# Changing a nanobody against L-methionine sulfoximine/L-methionine sulfone acetyltransferase

Target: MSSSNAPHSSSSATQAPRRVGTDLARSACTVRPVRDDDLPAITAIYAHHVRNGSASFEEIPPDEVEMRTRCAKVLDAGLPYLVAERDARVLGYAYATHYRPRSAYRFTLEDSVYIAPDAIGQGVGRALLLTLIARCEGGPWRQLIANVGDSGNQASLALHAACGFQHAGMLKSVGFKFGRWIDTVLMQRPLNAGDTTLPE

Starting nanobody, numbered sequentially: QVQLQESGGGLVQPGGSLRLSCAASGSINGILAMGWYRQDPGKGRELVALILSDGITVYAGSVKGRFTISRDNAKNTVYLEMSSLKPEDTAVYYCNALKLRSSFGMESFWGQGTQVTVSS

Structure prediction before any mutation:
Amino acid sequence: MSSSNAPHSSSSATQAPRRVGTDLARSACTVRPVRDDDLPAITAIYAHHVRNGSASFEEIPPDEVEMRTRCAKVLDAGLPYLVAERDARVLGYAYATHYRPRSAYRFTLEDSVYIAPDAIGQGVGRALLLTLIARCEGGPWRQLIANVGDSGNQASLALHAACGFQHAGMLKSVGFKFGRWIDTVLMQRPLNAGDTTLPE
Amino acid sequence: QVQLQESGGGLVQPGGSLRLSCAASGSINGILAMGWYRQDPGKGRELVALILSDGITVYAGSVKGRFTISRDNAKNTVYLEMSSLKPEDTAVYYCNALKLRSSFGMESFWGQGTQVTVSS
Repeated sequence: MSSSNAPHSSSSATQAPRRVGTDLARSACTVRPVRDDDLPAITAIYAHHVRNGSASFEEIPPDEVEMRTRCAKVLDAGLPYLVAERDARVLGYAYATHYRPRSAYRFTLEDSVYIAPDAIGQGVGRALLLTLIARCEGGPWRQLIANVGDSGNQASLALHAACGFQHAGMLKSVGFKFGRWIDTVLMQRPLNAGDTTLPE
Repeated sequence: QVQLQESGGGLVQPGGSLRLSCAASGSINGILAMGWYRQDPGKGRELVALILSDGITVYAGSVKGRFTISRDNAKNTVYLEMSSLKPEDTAVYYCNALKLRSSFGMESFWGQGTQVTVSS
């Protein structure tokens, strides 16, 4: 993490496994593209995960201005940035970025998913991630990568597996947060035809 | 193997309505989401509407309030009700299904496309 233009961590957000809930009527959320007035809630959700978890390898929460800049970069690249809401309240968000900047990676994306702490376990992450995948299926991309912070994050691993990702590897002890070493687990799934055809 | 059969496209005047249908057959167990995409010549496919297996729906901003996606589980058919149509809605519309593979991974299946033309 010594690159001069190092982006913030691309790790995927942690989400608890979806429960088969007795409150199914309250699990009905809407997923939609981000709007400008979502950014305060997005900033607060990310700040929670920066302060309290290993799904983000950042240690100081970005302010709303920085979060707006990051969101604008995703949209300017023609990539999806999505919000899940219920009763006009943002429950979580997800977006795709290019996996790495070099041109040979131009068909490979990375997902990020973050859920409000009081909305975990309600199927919000699944709705966000499936919708993100669907948005990417309309584009030219061929692979989707997840970086899951902390190999013990079974909720995020299970979410991605349920959405068709497979374990691709583990980078041991590449993060340091909360006084401990943290692994990154790599997961991967194809988009569109994957590697079975050449891109146009 | 999933087969998707689309119908309902055609020529309509601005302000008009159309209903698109997409019937899924074959190995349809494990479909997690179905949706409608549209494509102008020389461009990528834009997601128009999506319905997840649990009933959550998603719409592009340009069609929200005018288009409605729905699913008839008994017929394995997804519908797109299109109203208040505008010339900019003119495109080839494609049905898509995202299916979880039995081992791991996910496959994307596409219909052949149906033309919608909104012109006076």

The structures and binding effects here, however plausible, are computed rather than measured.

## Round 1: G105→T

Problem: Would G105→T in the binder's CDR3 be expected to raise or lower binding?

Solution: Lower it sharply, most likely. G105 forms a backbone hydrogen bond with target G164, while the variant has no reliable pose. Branched threonine may not tolerate glycine's backbone shape.

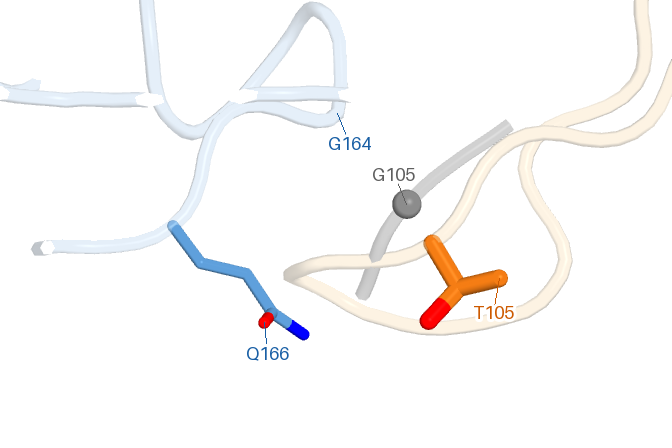
G105→T near target G164 and Q166, with the old side chain gray, the new orange and target residues blue. Throughout, dashed lines are the polar contacts of just the one model drawn; the text goes by what most predictions agree on, which may be fewer bonds.

## Round 2: S53→V, I56→L

Problem: Give a verdict on CDR2 changes S53→V and I56→L: tighter, looser or the same predicted binding?

Solution: Much looser, with no convincing placement. Valine cannot make S53's hydrogen bond to target R126, a plausible cost, though changing the lightly touching I56 may matter too.

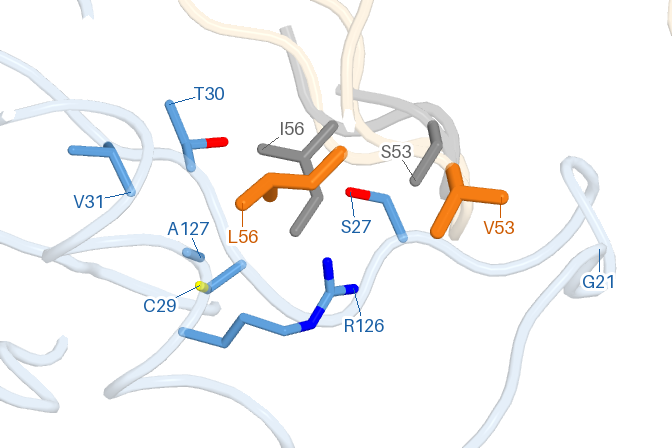
S53→V and I56→L near target C29, V31, R126 and A127.

## Round 3: S108→R

Problem: Would S108→R in CDR3 hurt how this binder sticks?

Solution: Yes, it is predicted to hurt badly. S108 hydrogen-bonds to target E137. Arginine offers a complementary charge, yet no credible pose emerges, perhaps because it is too long.

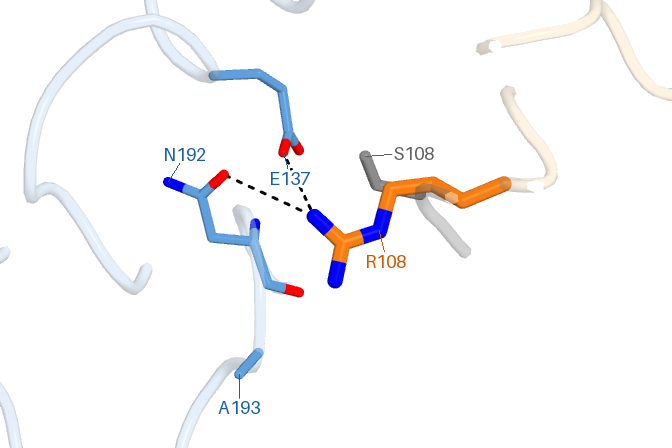
S108→R near target E137.

## Round 4: L50→Y

Problem: Judge the CDR2 variant L50→Y: does predicted binding drop?

Solution: Yes, steeply. L50 lies against T131 and A134 on a target helix. The variant's placement is uncertain, suggesting too little room for tyrosine's ring.

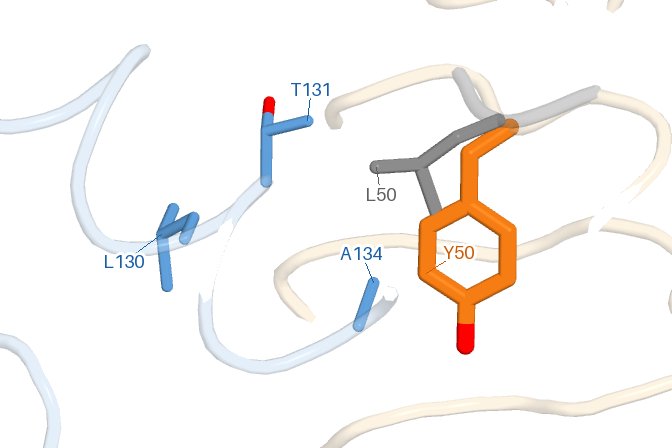
L50→Y overlaid on the baseline pose, near target L130, T131 and A134.

## Round 5: S53→D

Problem: Choose a label for the predicted effect of S53→D: beneficial, detrimental or neutral.

Solution: Beneficial. The hydrogen bond to target R126 becomes a salt bridge, and the added charge attraction probably explains the gain. This variant becomes the baseline.

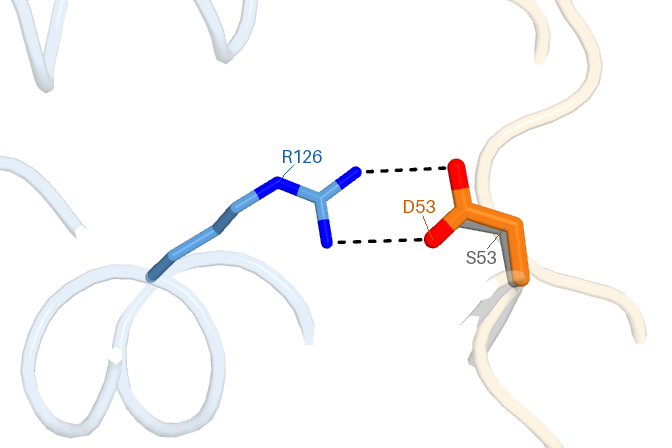
S53→D beside target R126.

## Round 6: T57→I, M106→I

Problem: Do T57→I in CDR2 and M106→I in CDR3 weaken or strengthen predicted binding?

Solution: They weaken it greatly. Neither residue at 57 makes steady contact. I106 keeps methionine's packing on target C163 and R189 and adds a backbone hydrogen bond to R189, but loses G164. Flexible methionine may fit better, though neither change is tested alone.

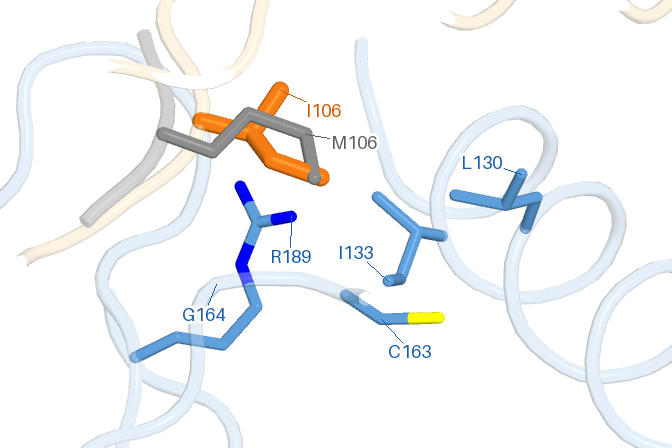
M106→I near target C163, G164 and R189.

## Round 7: A33→L, T57→I

Problem: Would A33→L in CDR1, with T57→I, be expected to raise or lower binding?

Solution: Lower it a great deal, most likely, as no dependable pose appears. Neither original residue steadily touches the target, so contacts do not explain this.

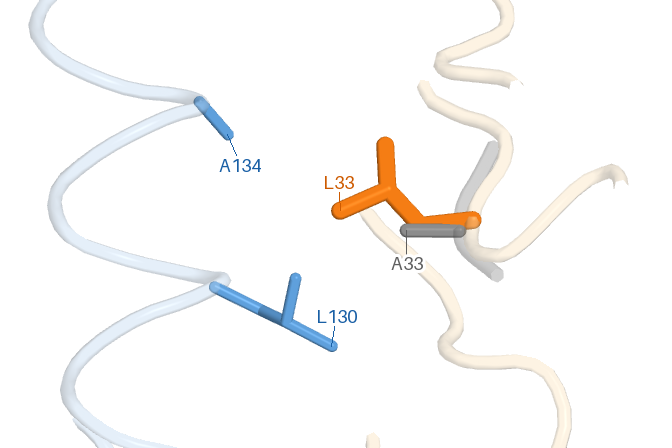
A33→L near target L130 and A134.

## Round 8: V58→S, L98→F

Problem: Is predicted binding tighter, looser or the same with V58→S in CDR2 and L98→F in CDR3?

Solution: Tighter, and both carry forward. S58 gives up valine's packing on target T131 but stays against V31 and hydrogen-bonds to its backbone. F98, like leucine, rests on target A134 and E137.

Elsewhere, binder T57 gains a backbone hydrogen bond with V31, and I56 settles against target C29. Binder Y37 loses packing on A134, while S108 and W110 let go of E137. Closer pairing with the target strand may outweigh these losses, but the changes share the credit.

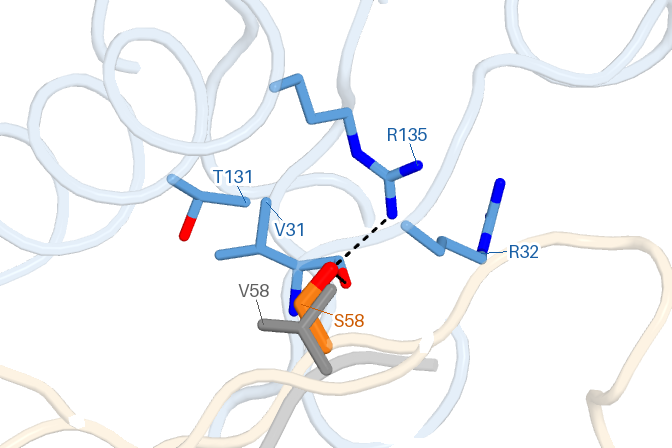
V58→S near target V31, T131 and R135.

## Round 9: D53→Q, F98→Y, G105→T

Problem: Would D53→Q, F98→Y and G105→T hurt binding?

Solution: Yes, severely, in the prediction, with no trustworthy pose. Glutamine removes the charge facing target R126, and tyrosine adds a hydroxyl near A134 and E137. G105→T, already damaging alone, might be enough.

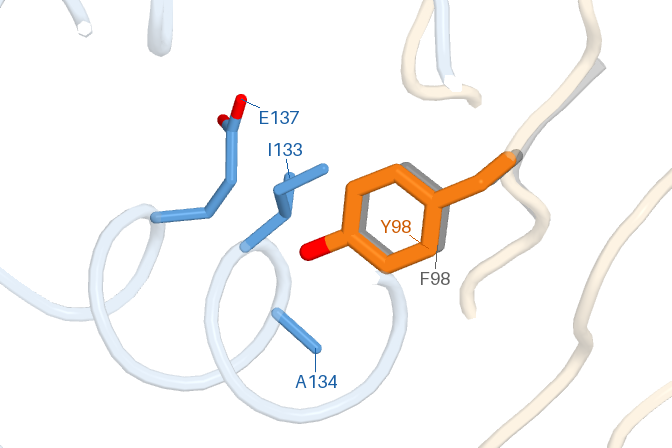
F98→Y near target I133, A134 and E137.

## Round 10: L52→V, D53→N

Problem: Judge the CDR2 variant with L52→V and D53→N: does predicted binding drop?

Solution: Yes, it plunges. V52 keeps leucine's contact with target A127 but loses L130, and neutral N53 reduces the R126 salt bridge to a hydrogen bond. Both could contribute.

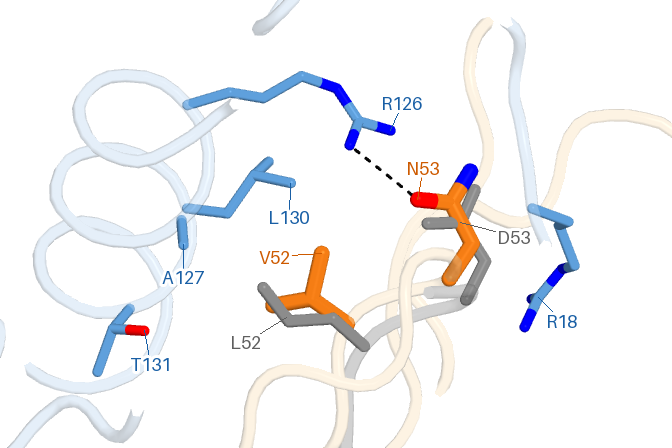
L52→V and D53→N near target R126, A127 and L130.

## Round 11: L52→V

Problem: Is L52→V alone predicted to be beneficial, detrimental or neutral?

Solution: Detrimental. Valine reaches both target A127 and L130 here, but being shorter probably covers them less well. The milder loss suggests that D53→N added to the damage in round 10.

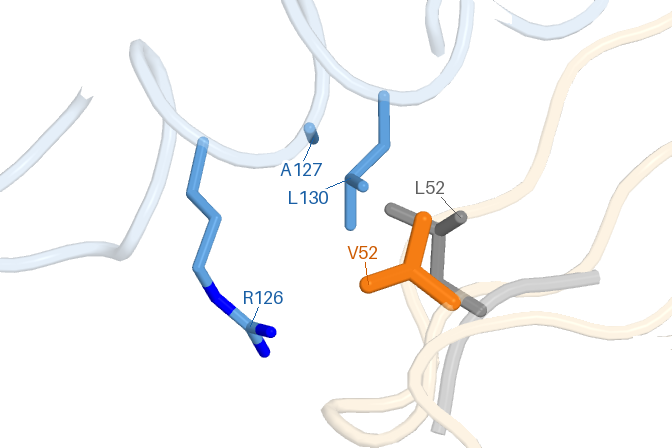
L52→V near target A127 and L130.

## Round 12: D54→N, F104→V

Problem: Do D54→N in CDR2 and F104→V in CDR3 weaken or strengthen predicted binding?

Solution: Neither; it stays about level, and the baseline stands. D54 starts out salt-bridged to target R126 but by now only brushes it and R18; N54 likewise grazes R126. Valine loses most of F104's packing on target Q166. Both positions seem peripheral.

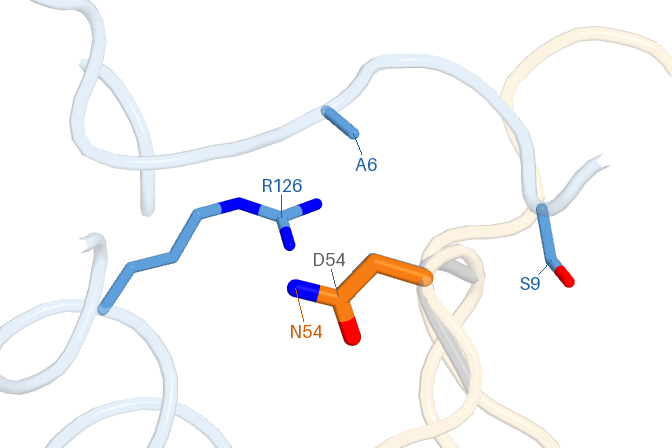
D54→N near target R126, with the old binder overlaid on the new pose.

## Round 13: I56→T, T57→I, F104→G

Problem: Would I56→T, T57→I and F104→G be expected to raise or lower binding?

Solution: Raise it, most likely, and all three join the baseline. T56 still lies against target C29 and A127, and I57 keeps the backbone bond with V31. G104 drops the contact with target Q166, while binder Y37 gains packing on E137.

The contacts do not clearly explain the gain or single out a change. They do show that I57, present in the losses of rounds 6 and 7, can fit this interface.

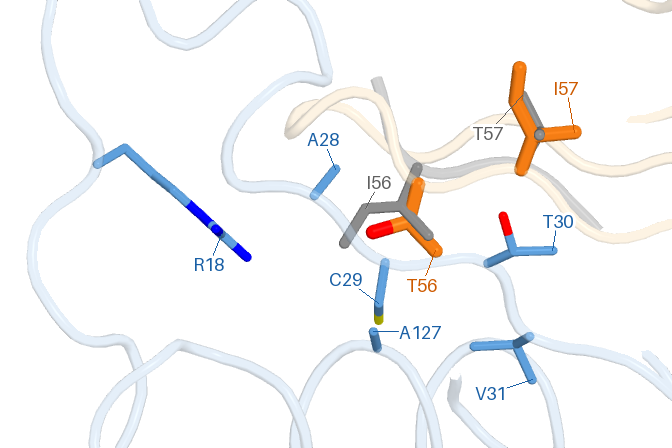
I56→T and T57→I near target C29, V31 and A127.

## Round 14: D53→Y, G55→W, T56→F

Problem: Give a verdict on D53→Y, G55→W and T56→F in CDR2: tighter, looser or the same predicted binding?

Solution: Far looser, without a settled pose. Tyrosine cannot salt-bridge to target R126, and large rings may crowd the loop where G55 skims target A28 and T56 meets C29 and A127.

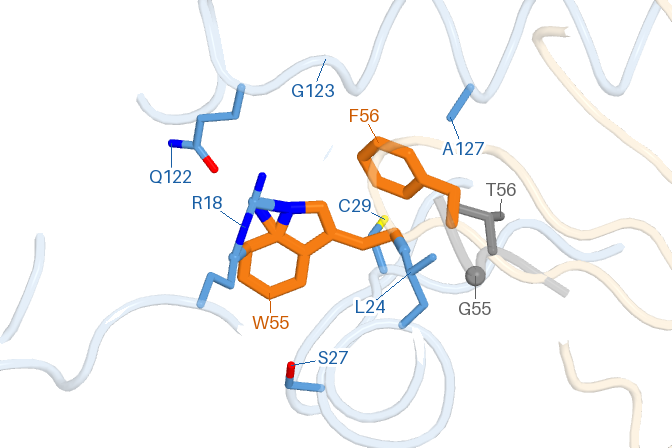
G55→W and T56→F near target S27, C29 and A127.

## Round 15: D53→Q, G55→E, S58→P

Problem: Would D53→Q, G55→E and S58→P hurt binding?

Solution: Yes, they are predicted to hurt badly, leaving the placement unclear. Glutamine forfeits the charge, and glutamate restricts a flexible glycine position. Proline lacks the hydrogen-bond donors of S58, which now engages target V31 and R135. Any of these could be responsible.

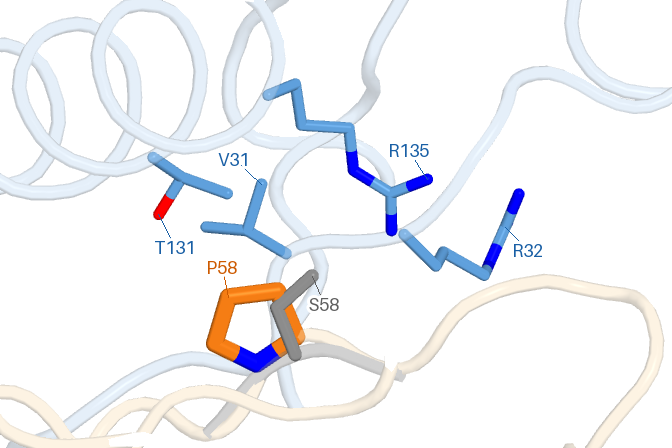
S58→P overlaid on the baseline pose, near target V31 and R135.

## Round 16: S58→R, Y59→N

Problem: Judge the CDR2 variant with S58→R and Y59→N: does predicted binding drop?

Solution: Yes, heavily, and no reliable pose is found. Arginine replaces a small hydrogen-bonding residue with a long positive one beside target R135, inviting crowding and repulsion. Y59 bonds to R135 through its backbone, so asparagine's part is less clear.

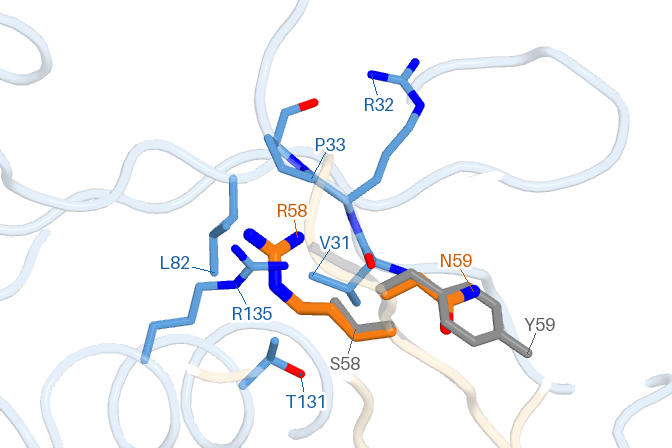
S58→R and Y59→N overlaid on the baseline pose, near target V31 and R135.

## What the target wants

The best design comes from round 13 and carries S53→D, I56→T, T57→I, V58→S, L98→F and F104→G. It is predicted to bind far better than the start, with a confidently modelled interface.

Final sequence: QVQLQESGGGLVQPGGSLRLSCAASGSINGILAMGWYRQDPGKGRELVALILDDGTISYAGSVKGRFTISRDNAKNTVYLEMSSLKPEDTAVYYCNAFKLRSSGGMESFWGQGTQVTVSS

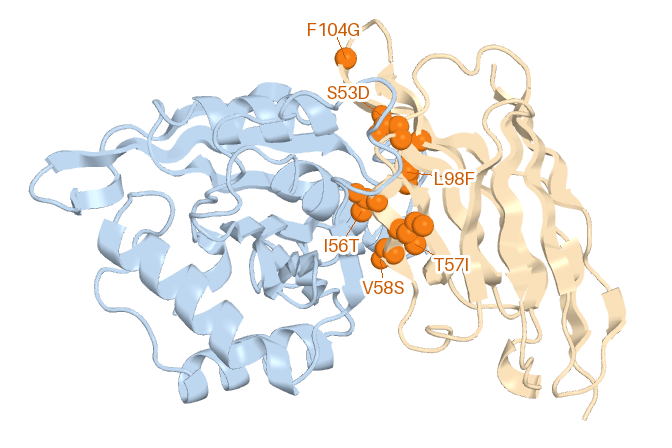
The final complex, with the target pale blue, the binder pale orange and changed side chains as orange spheres.

The predictions favor hydrophobic cover over the target helix from A127 to R135, supplied by binder L32, L47, L50, L52 and F98, with M106 against target L130, I133 and C163. Leucine does better than tyrosine at 50 and valine at 52.

Around that patch, they favor aspartate at binder 53 facing target R126 and, with less certainty, a small polar residue at 58 between target V31 and R135. Binder I57, Y59, Y37 and R45 add hydrogen bonds involving backbone to target V31, R135, A134 and G138, respectively. An aromatic ring at 104 appears dispensable.

The predictions argue against threonine at binder 105, arginine at 108 and losing the charge at 53. Bulk at 55 and 56, and proline or arginine at 58, also look risky, though these appear only in combination.